The target was a DUF4387 domain-containing protein from Actinomycetes.

Target sequence: MTTISDLALEVRSKNAGPFWVTMELFMRDADGYRAVSFVDERIVAELYRVDPGTIQIFRIPSLNIVKISFPRPVSQGSLRDRDMHAGQHHVPLALLAVRGD

Starting minibinder: PSDEERREELREKMEKLMKKLQKYRRKRRAKGAEGGSKKELEEAKRLAIELEALADFFDDDELSEEMQEILEEMEEMLEELEEEN

Predicted starting complex, target first:
């Protein structure tokens, strides 16, 4: 079984301002980039429980990069750095099987 | 290639694309009122898109913001060119 993380140079997430999360797939090569073409708004919506209409996916094939953005489900406001998931939001995405396993 | 070699390739590509964008901007300024063709503007837009993503990859927030501003400028110029056609 091969996961996205196995084919990626790096998978990460970060806050994009106070209301958005951005996830980035930095794929190692063109084959890895093609292997993640199945990741679309429907898959992301099911994985993160967000409205597929709010999901933005930007694909940059020349660099083998996919960027995924969607609204944060809960406003953090002026929260302290107690949200362990801010730096780990990408983990469910990174562990997806690329062959449907 | 190793992951470190791949990261170095991305850095070199970022430097190369920066030079291409700077060359495009100098040429456009030198042409004056003739302006760029639709193809030239779309190529400059592609360069800025790639550079923004690379700046993000290397955590260069200042360059990322600069590329976003250039993208907005290129989109405005493309809209103006299409309205003239």
């Amino acid at each position: 079984m091969t996961t996205i993380s196995d084919l990626a140079l790096e998978v990460r997430s970060k806050n994009a301002g106070p209301f958005w999360v951005t996830m980035e797939l930095f794929m190692r090569d063109a084959d890895g980039y093609r292997a993640v073409s199945f990741v679309d708004e429907r898959i992301v919506a099911e994985l993160y429980r967000v409205d597929p209409g709010t999901i933005q996916i930007f694909r940059i094939p020349s660099l083998n990069i996919v960027k995924i953005s969607f609204p944060r489900p809960v406003s953090q406001g002026s929260l302290r750095d107690r949200d362990m998931h801010a730096g780990q939001h990408h983990v469910p995405l990174a562990l997806l099987a690329v062959r449907g396993d | 290639p190793s992951d470190e070699e791949r990261r170095e390739e991305l850095r070199e590509k970022m430097e190369k694309l920066m030079k291409k964008l700077q060359k495009y901007r100098r040429k456009r300024r030198a042409k004056g009122a003739e302006g760029g063709s639709k193809k030239e503007l779309e190529e400059a837009k592609r360069l800025a898109i790639e550079l923004e993503a690379l700046a993000d990859f290397f955590d260069d927030d200042e360059l990322s913001e600069e590329m976003q501003e250039i993208l907005e400028e290129m989109e405005e110029m493309l809209e103006e060119l299409e309205e003239e056609n």

Every structure and change in binding described here was computed, not measured.

Taken alone, the K13N mutant was predicted to bind far less tightly than the starting design. K13, in the binder's first helix, had hydrogen-bonded to the backbone of target S62 and rested against target L63. With asparagine, no reliable bound arrangement emerged, perhaps because the shorter side chain could not reach that loop.

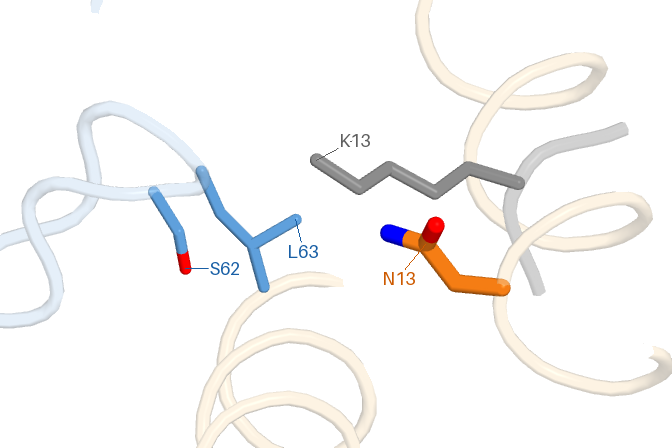
K13N overlaid on the earlier pose near target S62 and L63, with the old side chain gray, the new one orange and target residues blue. The close-ups each come from a single predicted structure, whose polar contacts are dashed; the description keeps to bonds found in a majority of the models.

F57H was unfavorable for predicted binding. In the second helix, F57 had lain against target L9 and F26, its backbone hydrogen-bonded to target R12. Histidine kept the packing and hydrogen-bonded to target E10, but the R12 bond disappeared, as did salt bridges from binder R7 and D56. A polar ring probably suited this greasy patch less well.

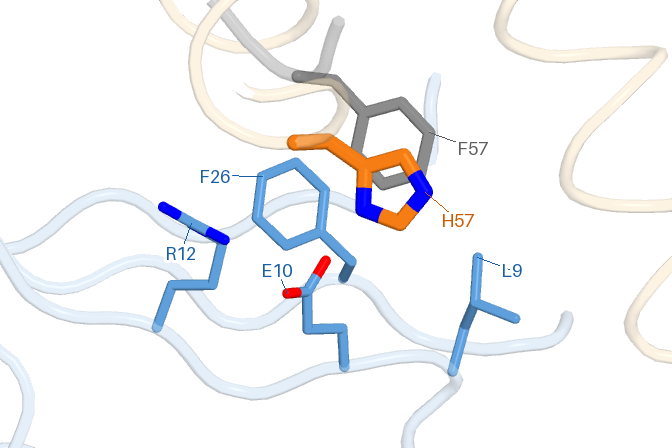
F57H with target L9, E10, R12 and F26.

D3N+K13S was evaluated for its effect on binding, and the computed call was strongly unfavorable. Binder D3 had touched target L9 and formed a salt bridge with target R28. The mutant removed that charge, shortened position 13 and gave no dependable complex. Either mutation could have been responsible.

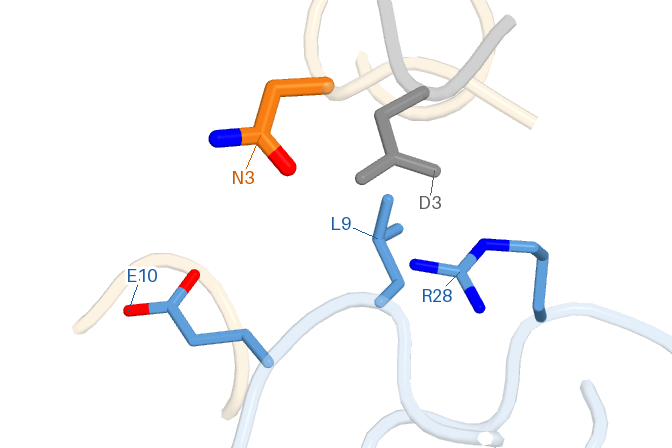
D3N overlaid on the earlier pose, with target L9, E10 and R28.

For L54I, the prediction was essentially no change from the starting design, which was retained. Both side chains packed against target L63 from the second helix, suggesting that this contact tolerated a differently branched hydrocarbon of the same size.

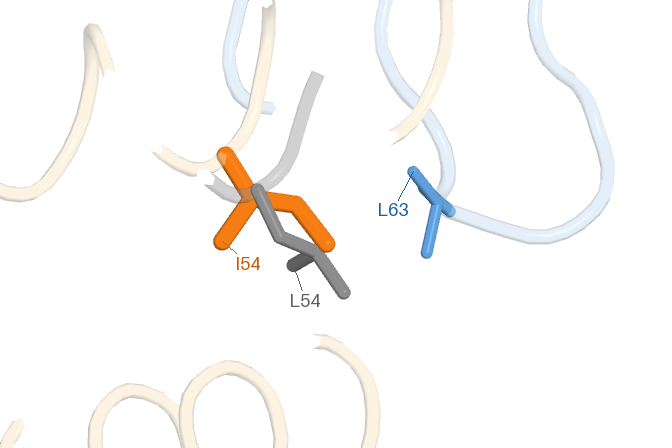
L54I with target L63.

Once R7Y was introduced, the modelled interaction weakened sharply. From the first helix, R7 had leaned on target L9 and paired its charge with target E10. A rigid, neutral ring may have fitted poorly where the flexible arginine lay, although the mutant could not be placed firmly enough to tell.

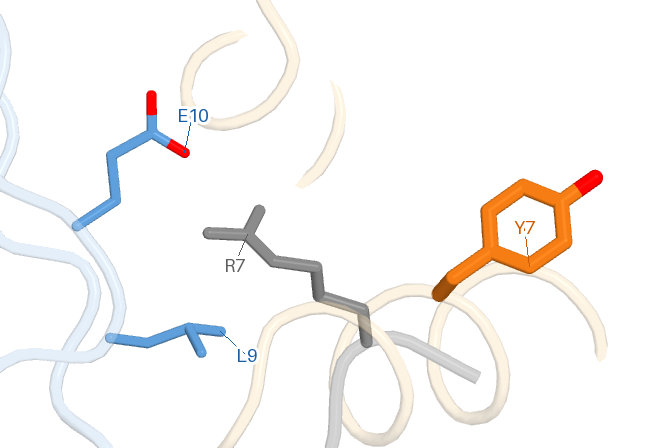
R7Y overlaid on the earlier pose, with target L9 and E10.

The R6D mutant looked likely to bind about as tightly as the starting design and was not kept. Binder R6 had hydrogen-bonded to the backbone of target R28, whereas aspartate formed a salt bridge with its side chain. Both touched target L9, so one polar link apparently substituted for another despite the charge reversal.

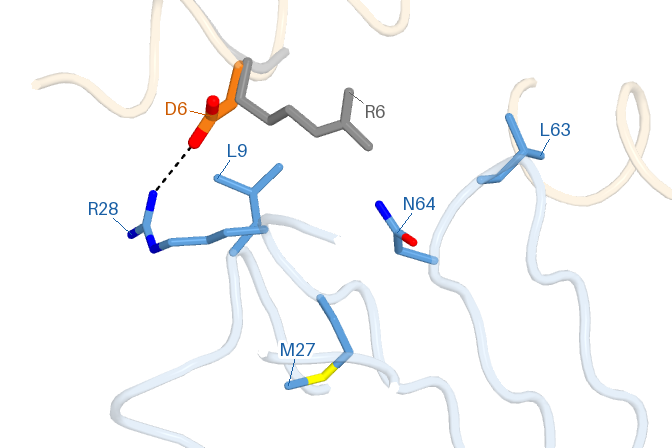
R6D with target L9, M27, R28, L63 and N64.

D56Y was highly unfavorable for predicted binding. In the second helix, D56 had formed salt bridges with target K14 and K67 and a backbone hydrogen bond to target R12, while sitting near the like charge of target E24. Tyrosine left no credible docked structure. Satisfying the lysines with a compact acid presumably mattered more than escaping that repulsion.

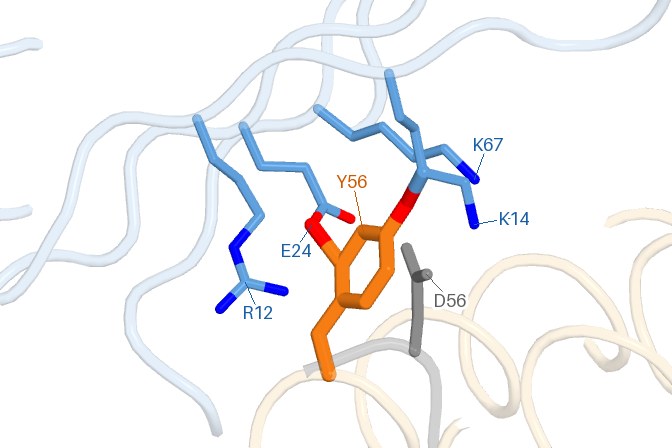
D56Y with target R12, K14, E24 and K67.

When R7N+F57Y was evaluated, the computed call was unfavorable. Binder N7 made no lasting target contact, and Y57 retained target F26 but lost L9 and R12. Binder E50 also shifted from target S62 and L63 to I60. The mutations' effects could not be separated, but a complex still formed without the salt bridge at position 7, so losing it probably did not fully explain R7Y.

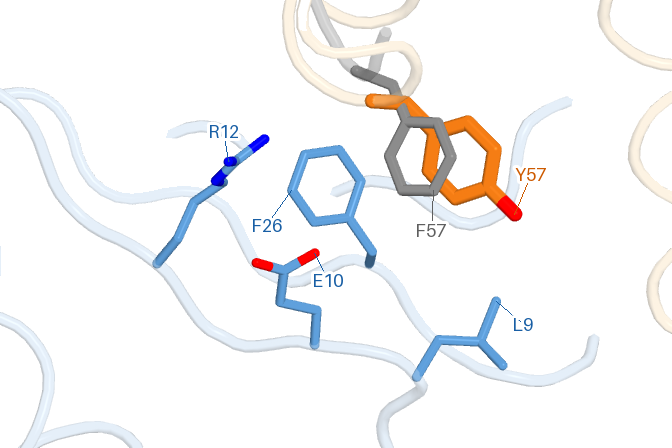
F57Y with target L9, E10, R12 and F26.

L54D was predicted to be a large regression from the starting design, with no trustworthy placement on the target. Where leucine and isoleucine had both covered target L63, aspartate would have pressed a charge against hydrocarbon, likely paying to shed its water with little in return.

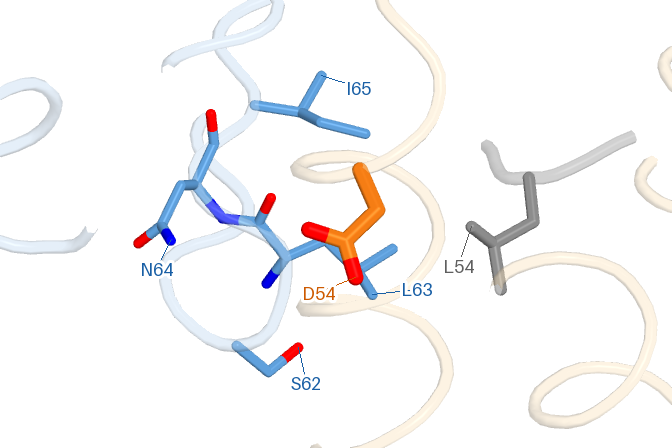
L54D overlaid on the earlier pose, with target S62, L63, N64 and I65.

With F57V in place, the modelled interaction weakened. Valine still touched target F26 but no longer engaged L9 or R12, and new packing by binder I49, E50 and A53 did not compensate. Being nonpolar was apparently insufficient here, and valine may have been too short or too poor a helix former.

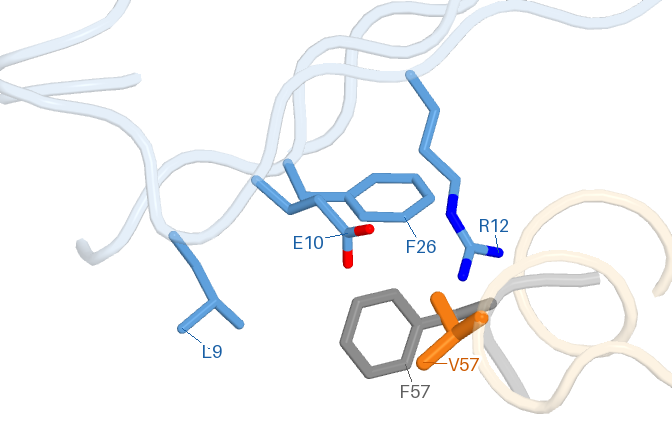
F57V with target L9, E10, R12 and F26.

On its own, the K13Q mutant was expected to bind more tightly than the starting design, and it became the best design so far. Glutamine gave up the hydrogen bond to target S62 but stayed against L63, while binder R6 gained hydrogen bonds to the backbones of target M27 and L63. Lysine's charge was therefore dispensable. Since glutamine is one methylene longer than asparagine, reach plausibly distinguished these mutants.

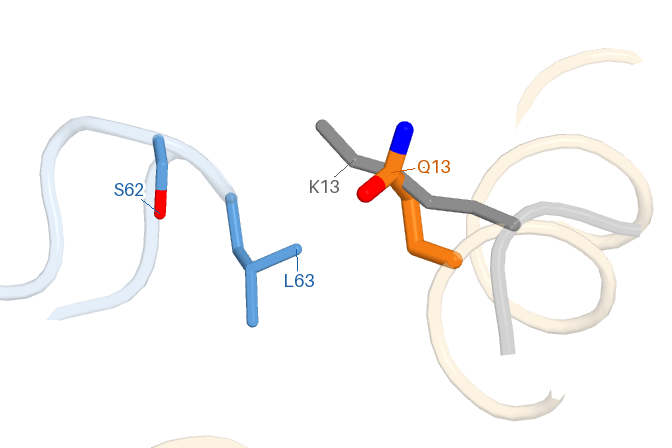
K13Q with target S62 and L63.

F57L, added to K13Q, was favorable for predicted binding and was carried forward. Leucine packed against target E10 and F26, where phenylalanine had covered L9 and F26. Elsewhere, binder R7 regained contact with target L9, and binder L10 settled against target L63. Leucine may have fitted more easily than the rings while reaching farther than valine.

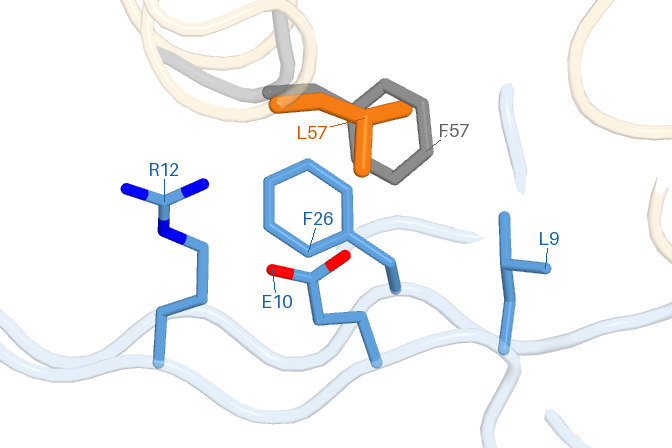
F57L with target L9, E10, R12 and F26.

E50P+L57N was assessed next, and the computed verdict was heavily unfavorable, with no convincing complex. Binder E50 had rested on target I60 and L63, and L57 on target E10 and F26. Proline could have distorted the second helix, and asparagine put a polar amide beside an aromatic ring. Neither was tested alone.

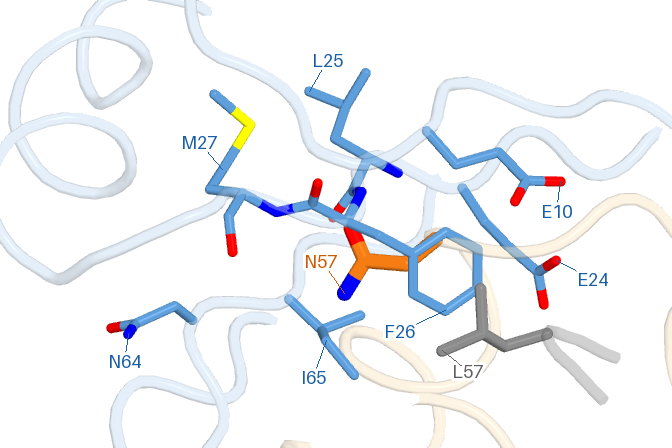
L57N overlaid on the earlier pose, with target E10, E24, L25, F26, M27, N64 and I65.

L17I+I49V was predicted to be a step back from the best design so far. In the first helix, L17 had only grazed target L63, and isoleucine made no persistent contact. In the second, V49 touched target F58 as I49 had. Binder A53 lost its packing on target I65, and binder S64 its hydrogen bond to target K14, hinting at a shift that either mutation might have caused.

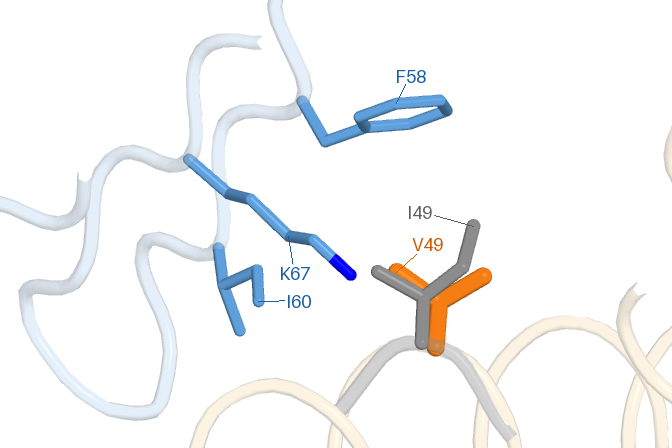
I49V with target F58, I60 and K67.

After E75Q was introduced, the modelled interaction weakened. Neither side chain at this third-helix position held a consistent target contact. Binder L10 and S64 lost theirs, and binder L54 gained one with target I65, but these distant changes offered no clear explanation.

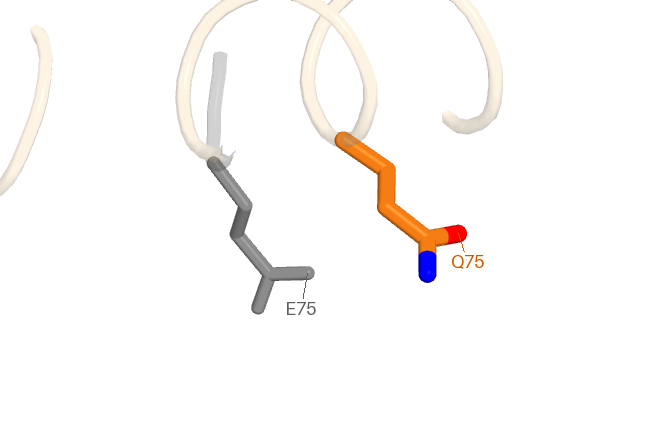
E75Q with the old binder overlaid on the new pose, and no target residue near enough to draw.

The I49Y mutant was expected to bind less tightly than the best design so far. Tyrosine still lay against target F58, but binder R6 lost its hydrogen bond to the backbone of target M27. The larger ring may have nudged the binder out of position.

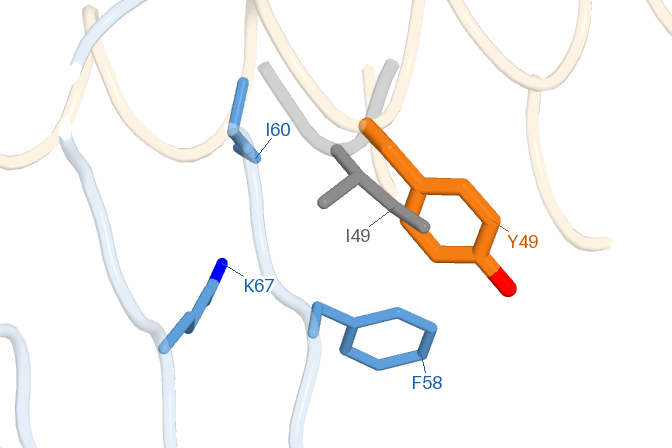
I49Y with target F58, I60 and K67.

I49V+E52S was favorable for predicted binding and was kept. Binder V49 touched target I60 as well as F58. One helical turn away, E52 had formed salt bridges with target K14 and K67, and serine replaced them with a hydrogen bond to K67. The smaller side chains may have let the helix seat better. Because I49V had also appeared in a losing pair and E52S was never isolated, neither could take the credit alone.

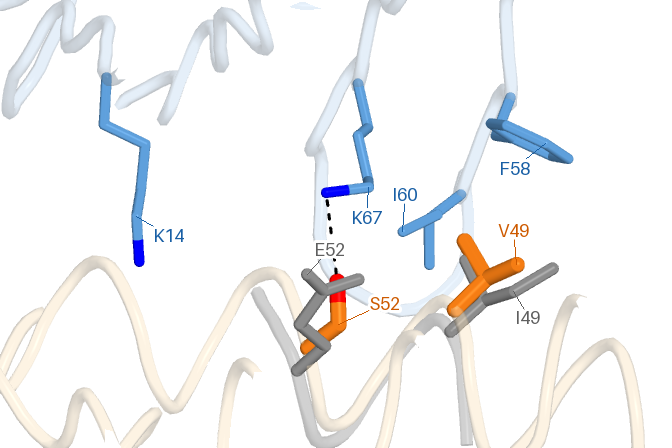
I49V+E52S with target K14, F58, I60 and K67.

The best design overall carried K13Q+I49V+E52S+F57L. Its interface was modelled with confidence, and it was predicted to bind far better than the starting design.

Final sequence: PSDEERREELREQMEKLMKKLQKYRRKRRAKGAEGGSKKELEEAKRLAVELSALADLFDDDELSEEMQEILEEMEEMLEELEEEN

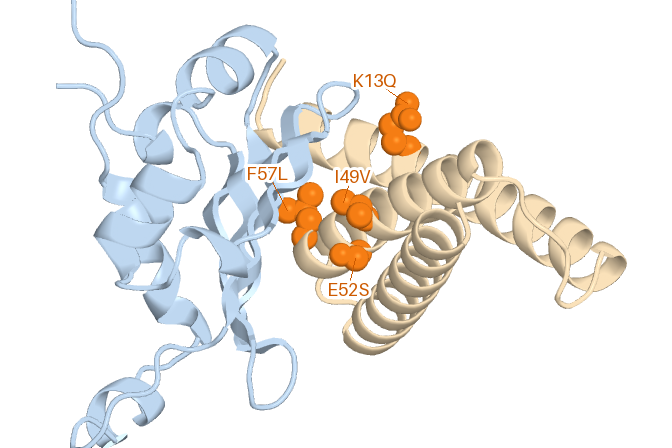
The final complex, with the target pale blue, the binder pale orange and side chains that differ from the start as orange spheres.

For this target, the predictions favored moderately sized hydrocarbon side chains on the binder's second helix: leucine at 57 against target F26, leucine or isoleucine at 54 against target L63, and isoleucine or valine at 49 against target F58, with valine helping only alongside serine at 52. On the first helix, they favored glutamine at 13, apparently long enough to reach target L63.

Around that packing, the favored designs matched the target's charges, with binder D56 meeting target K14 and K67, binder R7 meeting target E10, and binder D3 and D59 meeting target R28 and R12, respectively. Position 6 accepted either arginine or aspartate. The predictions argued against short polar residues at 13, an acid at 54, histidine or valine at 57, and tyrosine at 7, 49 or 56. They also favored keeping E75, which hydrogen-bonded to target Q56 in the final model.